# Reading a nanobody interface one change at a time

The surface in question is a helical face of the target with two characters: a greasy groove lined with leucines, and beside it a stretch rich in acidic residues. A strand edge borders the groove. The target is a plasmid stabilization system protein from Myxococcaceae, and the binder is a nanobody of 120 residues. Every structure and every binding effect below comes from computation; nothing was measured.

Target sequence: MSPVHLHPDALQEAQTTVEWYEDKREGLGIEFLAELRRSVEAISANPRVAPLWPGAQAKAAGIHRFHMERFPFVLPYVVVGEQVTLLAIAHERRRPMYWQRRALAASHH

Starting nanobody: QVQLQESGGGLVQPGGSLRLSCAASGSISSFSVVGWYRQDPGKGRELVALISIFGDTLYAGSVKGRFTISRDNAKNTVYLEMSSLKPEDTAVYYCNAIRNSRRRGAQRFWGQGTQVTVSS

Backbone model:
């Protein structure tokens, strides 16, 4: 399995999202976090099976996308060597690719 | 009414270990998620680890494999076990908890912080 490292902003987005769902219904944020953890494990087990993010620049940067099943979130990530970096926990209604600059940090070894 | 109190910080040499504790004045089982943040002077707080009431955890890439977050409901405490410490881990560490309130929705609580210094 490939280790998955969360970008600091992605980890912060996880906490913000948990808080938002807990505000809507007690326990819903915990369900979100549980599915997020399983999604990270699925990415770790098979990091190249998910399709690339659409668009020439994103494909050239090697950015993959993983859709969460129950929650309307997409997980963009990159694979550099043996390391996977999860760039964001992006709600589907947010501006596309607002996380794009985070991929630059993931390129450094 | 809810108060969070960090402890366990201190001075340690590179490669050393520390265990931080975050004790809650109310029941820790009322918190959906507890996290540890850290902050260098003049910078914003960086989230380093989360744990849910059911034990699901996430870590920042910079600490994964070196830090372990855990909770002990009987002691009403969340821990951050830090190993293989580096000078870059020097910061004030804060615990933070999220609790659902029917009147206010989710509420966030902060502790006062505990200093960790990693220096040769």
């Amino acid at each position: 399995m490939s280790p998955v490292h969360l970008h600091p902003d992605a980890l912060q987005e996880a906490q913000t999202t948990v808080e938002w769902y807990e505000d809507k219904r007690e326990g819903l944020g915990i369900e979100f976090l549980a599915e997020l953890r399983r999604s990270v494990e699925a990415i770790s087990a098979n990091p190249r099976v998910a399709p690339l993010w659409p668009g020439a620049q994103a494909k050239a940067a090697g950015i993959h996308r993983f859709h969460m099943e129950r929650f309307p979130f997409v997980l963009p990530y990159v694979v550099v060597g043996e390391q996977v970096t999860l760039l964001a926990i992006a709600h589907e209604r947010r501006r596309p690719m607002y996380w794009q600059r985070r991929a630059l940090a993931a390129s450094h070894h | 009414q809810v108060q969070l109190q960090e402890s366990g910080g201190g001075l340690v040499q590179p490669g050393g270990s520390l265990r931080l504790s975050c004790a809650a004045s109310g029941s820790i089982s009322s918190f959906s998620v507890v996290g540890w943040y850290r902050q260098d002077p003049g910078k914003g707080r960086e989230l380093v680890a989360l744990i849910s009431i059911f034990g699901d955890t996430l870590y920042a890439g910079s600490v994964k494999g070196r830090f372990t977050i855990s909770r002990d409901n009987a002691k009403n405490t969340v821990y951050l076990e830090m190993s293989s410490l580096k000078p870059e881990d020097t910061a004030v560490y804060y615990c933070n908890a999220i609790r659902n309130s029917r009147r206010r929705g989710a509420q966030r609580f902060w502790g006062q912080g505990t200093q960790v210094t990693v220096s040769s």

Residues are numbered sequentially along each chain, not by an antibody scheme.

In the starting model, the nanobody's Leu47, Leu50 and Leu58 cover the groove, meeting target residues such as Leu6, Leu11, Leu33 and Leu36. CDR3 faces the acidic stretch, where the binder's Arg108 forms a salt bridge with the target's Glu19 and the side chain of Asn100 hydrogen-bonds to the backbone of Glu22. At the strand edge, the backbone of the binder's Gly61 bonds to His5 and Leu6.

Each mutant below is compared with the parent sequence, the best design at that point.

## S52H

What if Ser52, in CDR2, becomes histidine? The serine sits close to the target's Ile30 and Leu33 but makes only slight contact with them.

The mutant is predicted to bind far worse, and the parent sequence stays. The model no longer settles on a reliable placement, so no new contacts can be read. Histidine is much larger than serine, and probably does not fit in this tight spot.

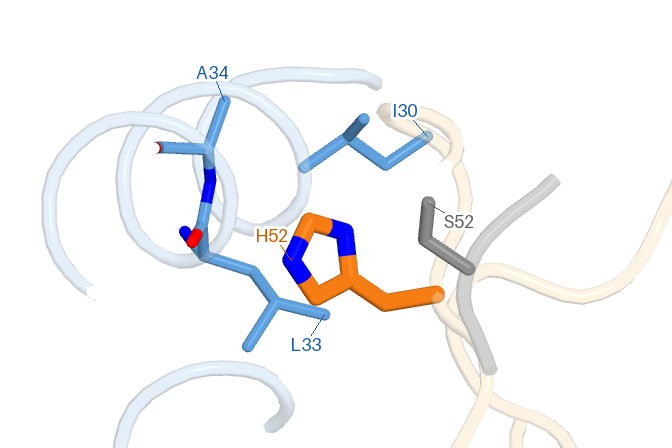
S52H laid onto the earlier pose, with the old side chain in gray, the new one in orange and the target's Ile30, Leu33 and Ala34 in blue. These views use one predicted model apiece and draw its polar contacts as dashes; the text follows the consensus of the predictions, so the two can differ.

## S32R and L58G

Can the binder take two changes at once, arginine for Ser32 in CDR1 and glycine for Leu58 in CDR2? Ser32 hydrogen-bonds to the target's Glu22 and touches Ile30. Leu58 lies against Leu6, Leu11, Leu33 and Leu36.

Predicted binding is far worse, so neither change is kept. The complex loses its dependable pose. Glycine has no side chain to fill the greasy groove, which may well matter, but the pair cannot be untangled.

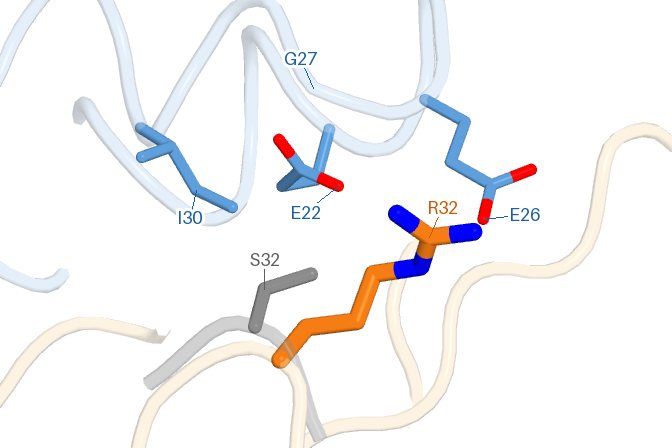
S32R laid onto the earlier pose, near the target's Glu22, Glu26, Gly27 and Ile30.

## N100L and R108H

How much does CDR3 depend on its polar side chains? Here Asn100 becomes leucine and Arg108 becomes histidine. Asn100 bonds to the backbone of the target's Glu22 and rests on Glu26, while Arg108 pairs with Glu19.

This mutant, too, is predicted to bind far worse, and the parent sequence is unchanged. No trustworthy interface remains to inspect. Leucine cannot replace the hydrogen bond, and histidine carries a positive charge less reliably than arginine; either loss, or both, could be responsible.

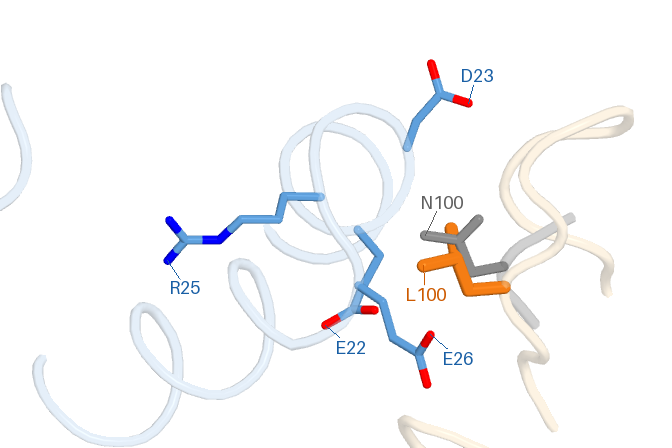
N100L beside the target's Glu22, Asp23, Arg25 and Glu26.

## F54Y

Does a hydroxyl group on the ring at position 54 matter? Phe54, in CDR2, rests on the target's Ile30, and the change turns it into tyrosine.

Predicted binding is about the same, and the parent sequence carries on. Tyr54 still covers Ile30, though the hydrogen bond between the binder's Ser32 and Glu22 disappears from the model. The likely reason for the small effect is that tyrosine keeps the aromatic ring and nearly the same size.

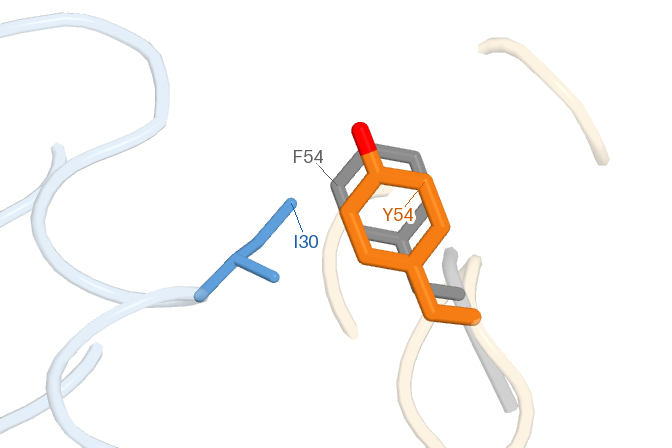
F54Y against the target's Ile30.

## G35K

Can a position without steady target contact accept a long side chain? Gly35, in CDR1, becomes lysine.

It is predicted to bind far worse, and the change is dropped. The modelled complex loses its well-defined arrangement. Lysine puts a long, charged chain where there was none, which probably disturbs the packing around it. Having no contact with the target does not make a position free to change.

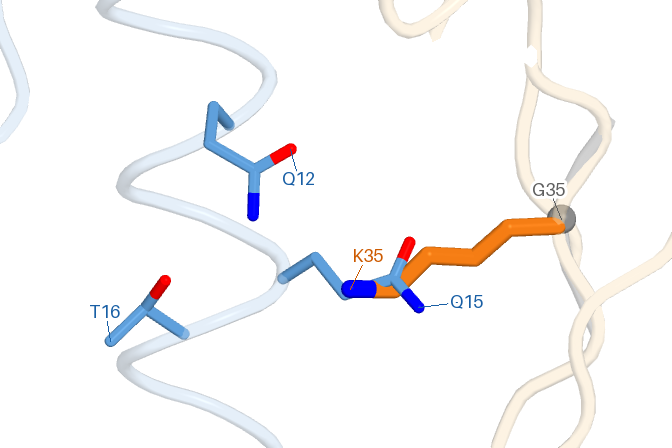
G35K laid onto the earlier pose, near the target's Gln12, Gln15 and Thr16.

## D56P and G105L

What happens when proline replaces Asp56 in CDR2 while leucine replaces Gly105 in CDR3? Asp56 touches the target's Ala34 and Arg37 and forms a salt bridge with Arg37. Gly105 only grazes Asp23.

The double mutant is predicted to bind far worse, leaving the parent sequence in place. Its position on the target becomes uncertain. Proline is rigid and leucine adds bulk where glycine had none, so either could upset its loop; the result does not say which does.

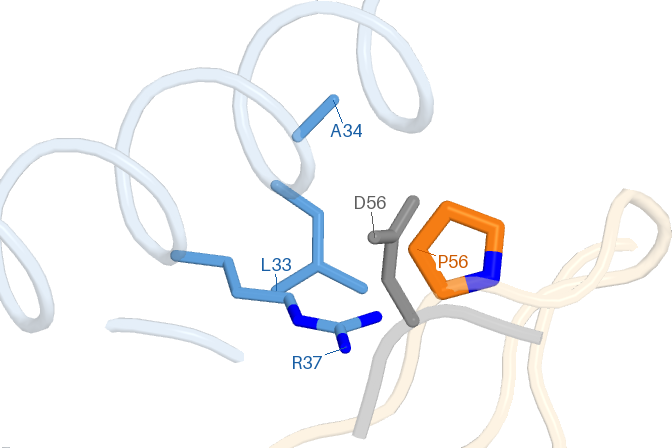
D56P near the target's Leu33, Ala34 and Arg37.

## T57A

Could trimming a side chain at the rim of the interface make any difference? Thr57, in CDR2, just reaches the target's Arg37, and the change makes it alanine.

The mutant is predicted to bind far better, and T57A joins the parent sequence. Ala57 touches Arg37 as lightly as before. Nearby, the binder's Leu50 gains contact with Leu33, while Leu58 gives up Leu11. These shifts are too small to explain so large an effect; perhaps the smaller side chain lets its neighbors settle better.

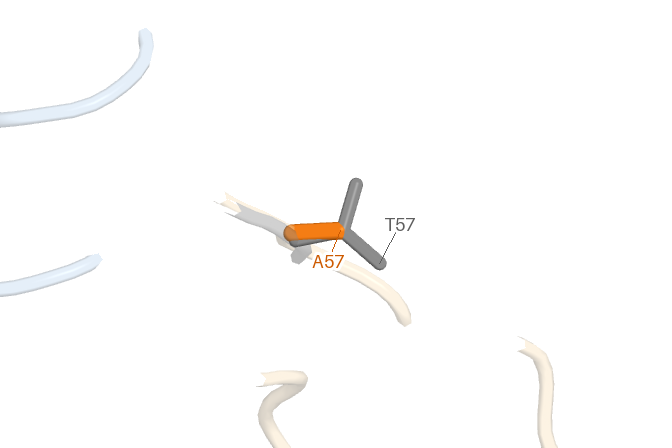
T57A, at a spot where no target residue is close enough to be drawn.

## L58I

Is one greasy side chain as good as another in the groove? Leu58 now covers the target's Leu6, Leu33 and Leu36, and it is changed to isoleucine.

Predicted binding is far worse, so leucine stays. Ile58 meets Leu11 and Leu33 but loses Leu6 and Leu36, and the binder's Leu50 lets go of Leu33. New hydrogen bonds from the binder's Tyr37 to Gln15, and from Lys64 to the backbone of Val4, do not make up for it. Isoleucine is equally greasy but branches differently, so shape is the likely issue.

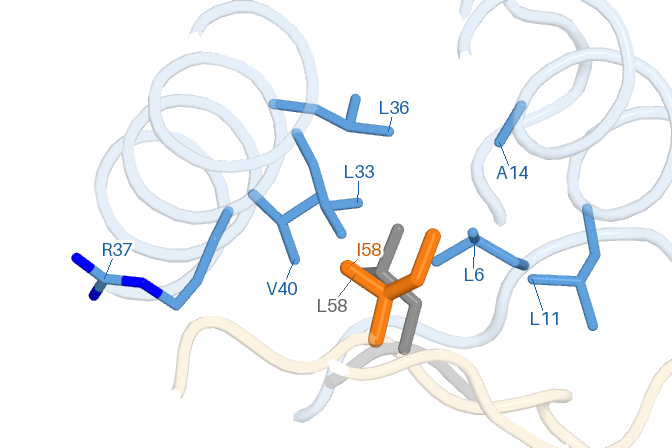
L58I among target residues including Leu6, Leu11, Leu33 and Leu36.

## I53L and D56N

Do two mild changes in CDR2 shift the balance? Ile53, which rests on the target's Ile30, becomes leucine. Asp56, which touches Ala34 and Arg37 and pairs with Arg37, becomes asparagine.

The mutant is predicted to bind about as well as the parent sequence, which is retained. Leu53 still covers Ile30, and Asn56 keeps both its neighbors without the salt bridge. The binder's Lys64 gains a bond to the backbone of Val4. Similar sizes at both positions probably preserve the fit.

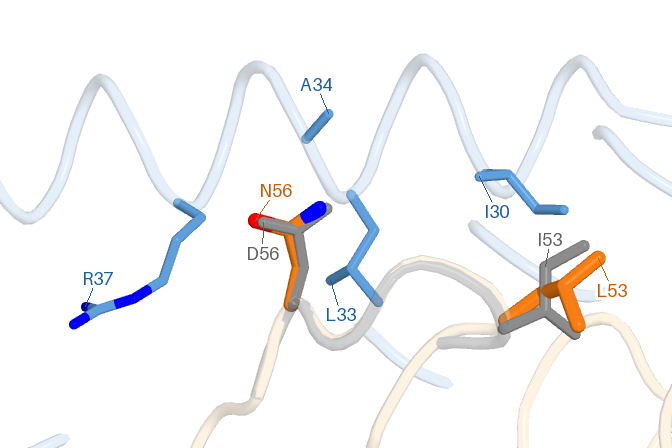
I53L and D56N near the target's Ile30, Leu33, Ala34 and Arg37.

## L50G

What does Leu50 contribute? This CDR2 residue lies against the target's Leu11, Gln15 and Leu33, and glycine removes its whole side chain.

Predicted binding falls far below that of the parent sequence, which stays. The model cannot dock the mutant with confidence. A gap in the middle of a greasy contact is the probable cause.

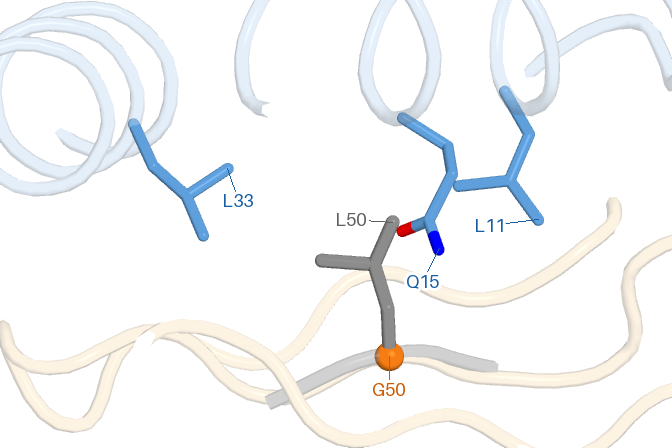
L50G laid onto the earlier pose, facing the target's Leu11, Gln15 and Leu33.

## I28T and F54D

Can CDR1 and CDR2 both become more polar? Ile28, which has no steady contact with the target, becomes threonine. Phe54, which covers the target's Ile30, becomes aspartate.

Together they are predicted to bind better, and both changes enter the parent sequence. Asp54 still touches Ile30, and the binder's Lys64 now bonds to the backbone of Val4. The contacts do not clearly account for the gain, and the two changes were never separated, so neither can claim it.

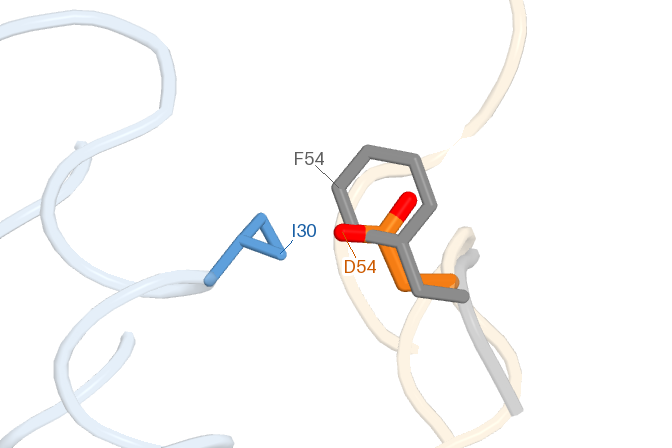
F54D beside the target's Ile30.

## S52Y

Would an aromatic ring at position 52 find a partner? Ser52 still makes only faint contact with the target's Ile30 and Leu33, and it becomes tyrosine.

The mutant is predicted to bind far worse, and serine remains. Once more the model offers no firm pose. Tyrosine is far bulkier than serine, so crowding is the likely problem.

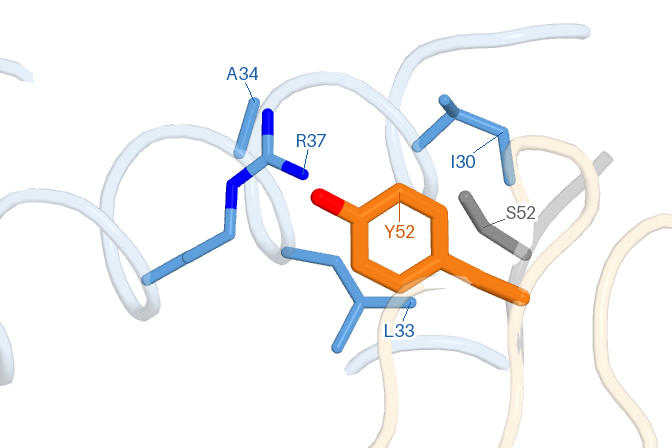
S52Y near the target's Ile30, Leu33, Ala34 and Arg37.

## D54V and A106Y

What if Asp54 becomes valine while Ala106, in CDR3, becomes tyrosine? Asp54 touches the target's Ile30. Ala106 rests on Glu22 and Asp23, and its backbone hydrogen-bonds to Asp23.

There is no real shift in predicted binding, and the parent sequence holds. Val54 keeps Ile30. Tyr106 keeps Asp23 but loses Glu22 and the backbone bond, while the binder's Ile98 picks up Glu22. These gains and losses may roughly cancel.

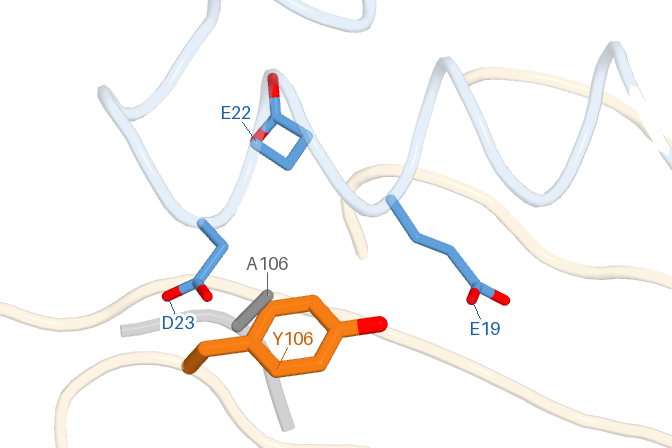
A106Y near the target's Glu19, Glu22 and Asp23.

## S30P

Does stiffening CDR1 help? Ser30 has no steady contact with the target, and it becomes proline.

The mutant is predicted to bind about the same, so the parent sequence is kept. Pro30 makes no steady contact either, and the bond from the binder's Lys64 to the backbone of Val4 is lost. This part of the loop probably tolerates a rigid residue.

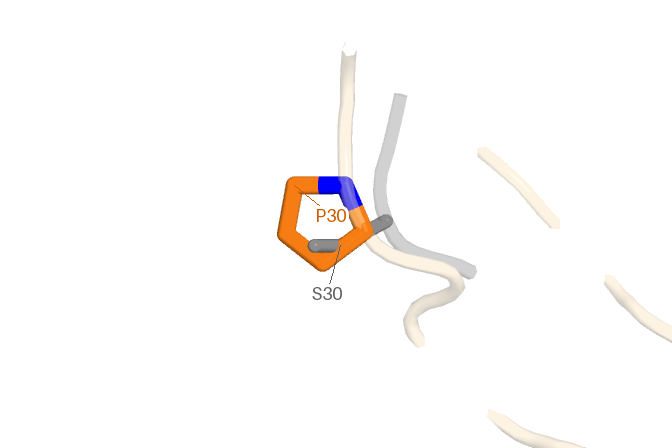
S30P, at a spot where no target residue is close enough to be drawn.

## D56E

Does a longer acid reach the target's Arg37 to better effect? Asp56 touches Ala34 and Arg37, with no salt bridge in the current model, and it becomes glutamate.

It is predicted to bind worse, and aspartate stays. Glu56 does form a salt bridge with Arg37 and touches Leu33, but it loses Ala34. The extra length probably costs more in fit than the charge pairing returns.

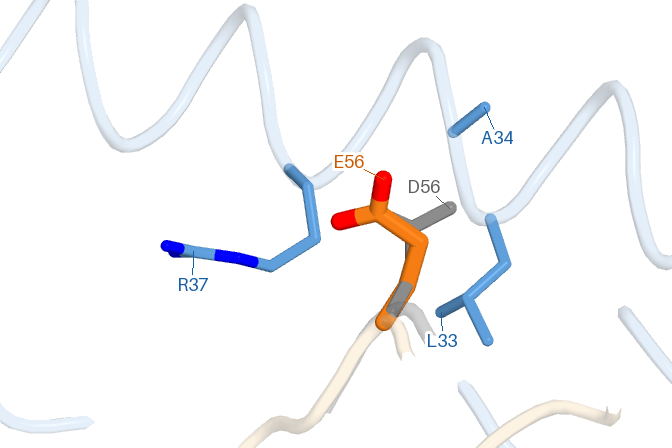
D56E near the target's Leu33, Ala34 and Arg37.

## L50Y and N100D

Can Leu50 become tyrosine while Asn100 becomes aspartate? Leu50 covers the target's Leu11, Gln15 and Leu33. Asn100 bonds to the backbone of Glu22 and rests on Glu26.

Predicted binding is far worse, and the parent sequence stands. No dependable pose survives. Tyrosine may be too large for the groove, and aspartate brings negative charge to an acidic surface; the pairing hides which matters more.

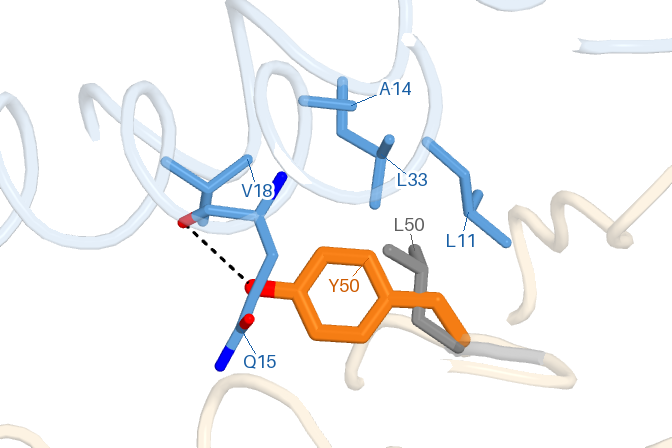
L50Y near the target's Leu11, Ala14, Gln15, Val18 and Leu33.

## The design that comes out ahead

The overall best carries I28T, F54D and T57A, and is predicted to bind far better than the starting nanobody.

Final nanobody: QVQLQESGGGLVQPGGSLRLSCAASGSTSSFSVVGWYRQDPGKGRELVALISIDGDALYAGSVKGRFTISRDNAKNTVYLEMSSLKPEDTAVYYCNAIRNSRRRGAQRFWGQGTQVTVSS

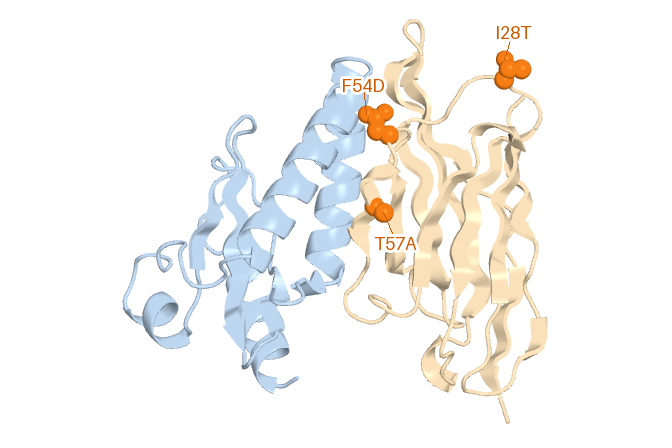
The whole final complex, with the target in pale blue, the binder in pale orange and the changed side chains as orange spheres.

## What this target wants from a binder

The predictions favor leucine at binder positions 50 and 58, set into the groove around the target's Leu6, Leu11, Leu33 and Leu36. Shape counts as well as greasiness: glycine at 50 and isoleucine at 58 each do great harm alone.

Small residues are favored at 52 and 35. Histidine and tyrosine both fail at 52, as does lysine at 35, even though neither position makes much contact. Alanine at 57 is the clearest single gain.

Facing the acidic stretch, the models favor keeping Asn100 for its hydrogen bond and Arg108 for its positive charge. That advice is tentative, because both were changed only alongside other residues.

At 56, aspartate suits the site better than glutamate, and asparagine looks acceptable in combination with I53L. A salt bridge to Arg37 is therefore no guide by itself. Position 54 is forgiving: tyrosine changes little, and aspartate belongs to a favorable pair. What to avoid is bulk in tight spots, gaps in the groove and added negative charge near the target's acids, though this last point rests on a combined change.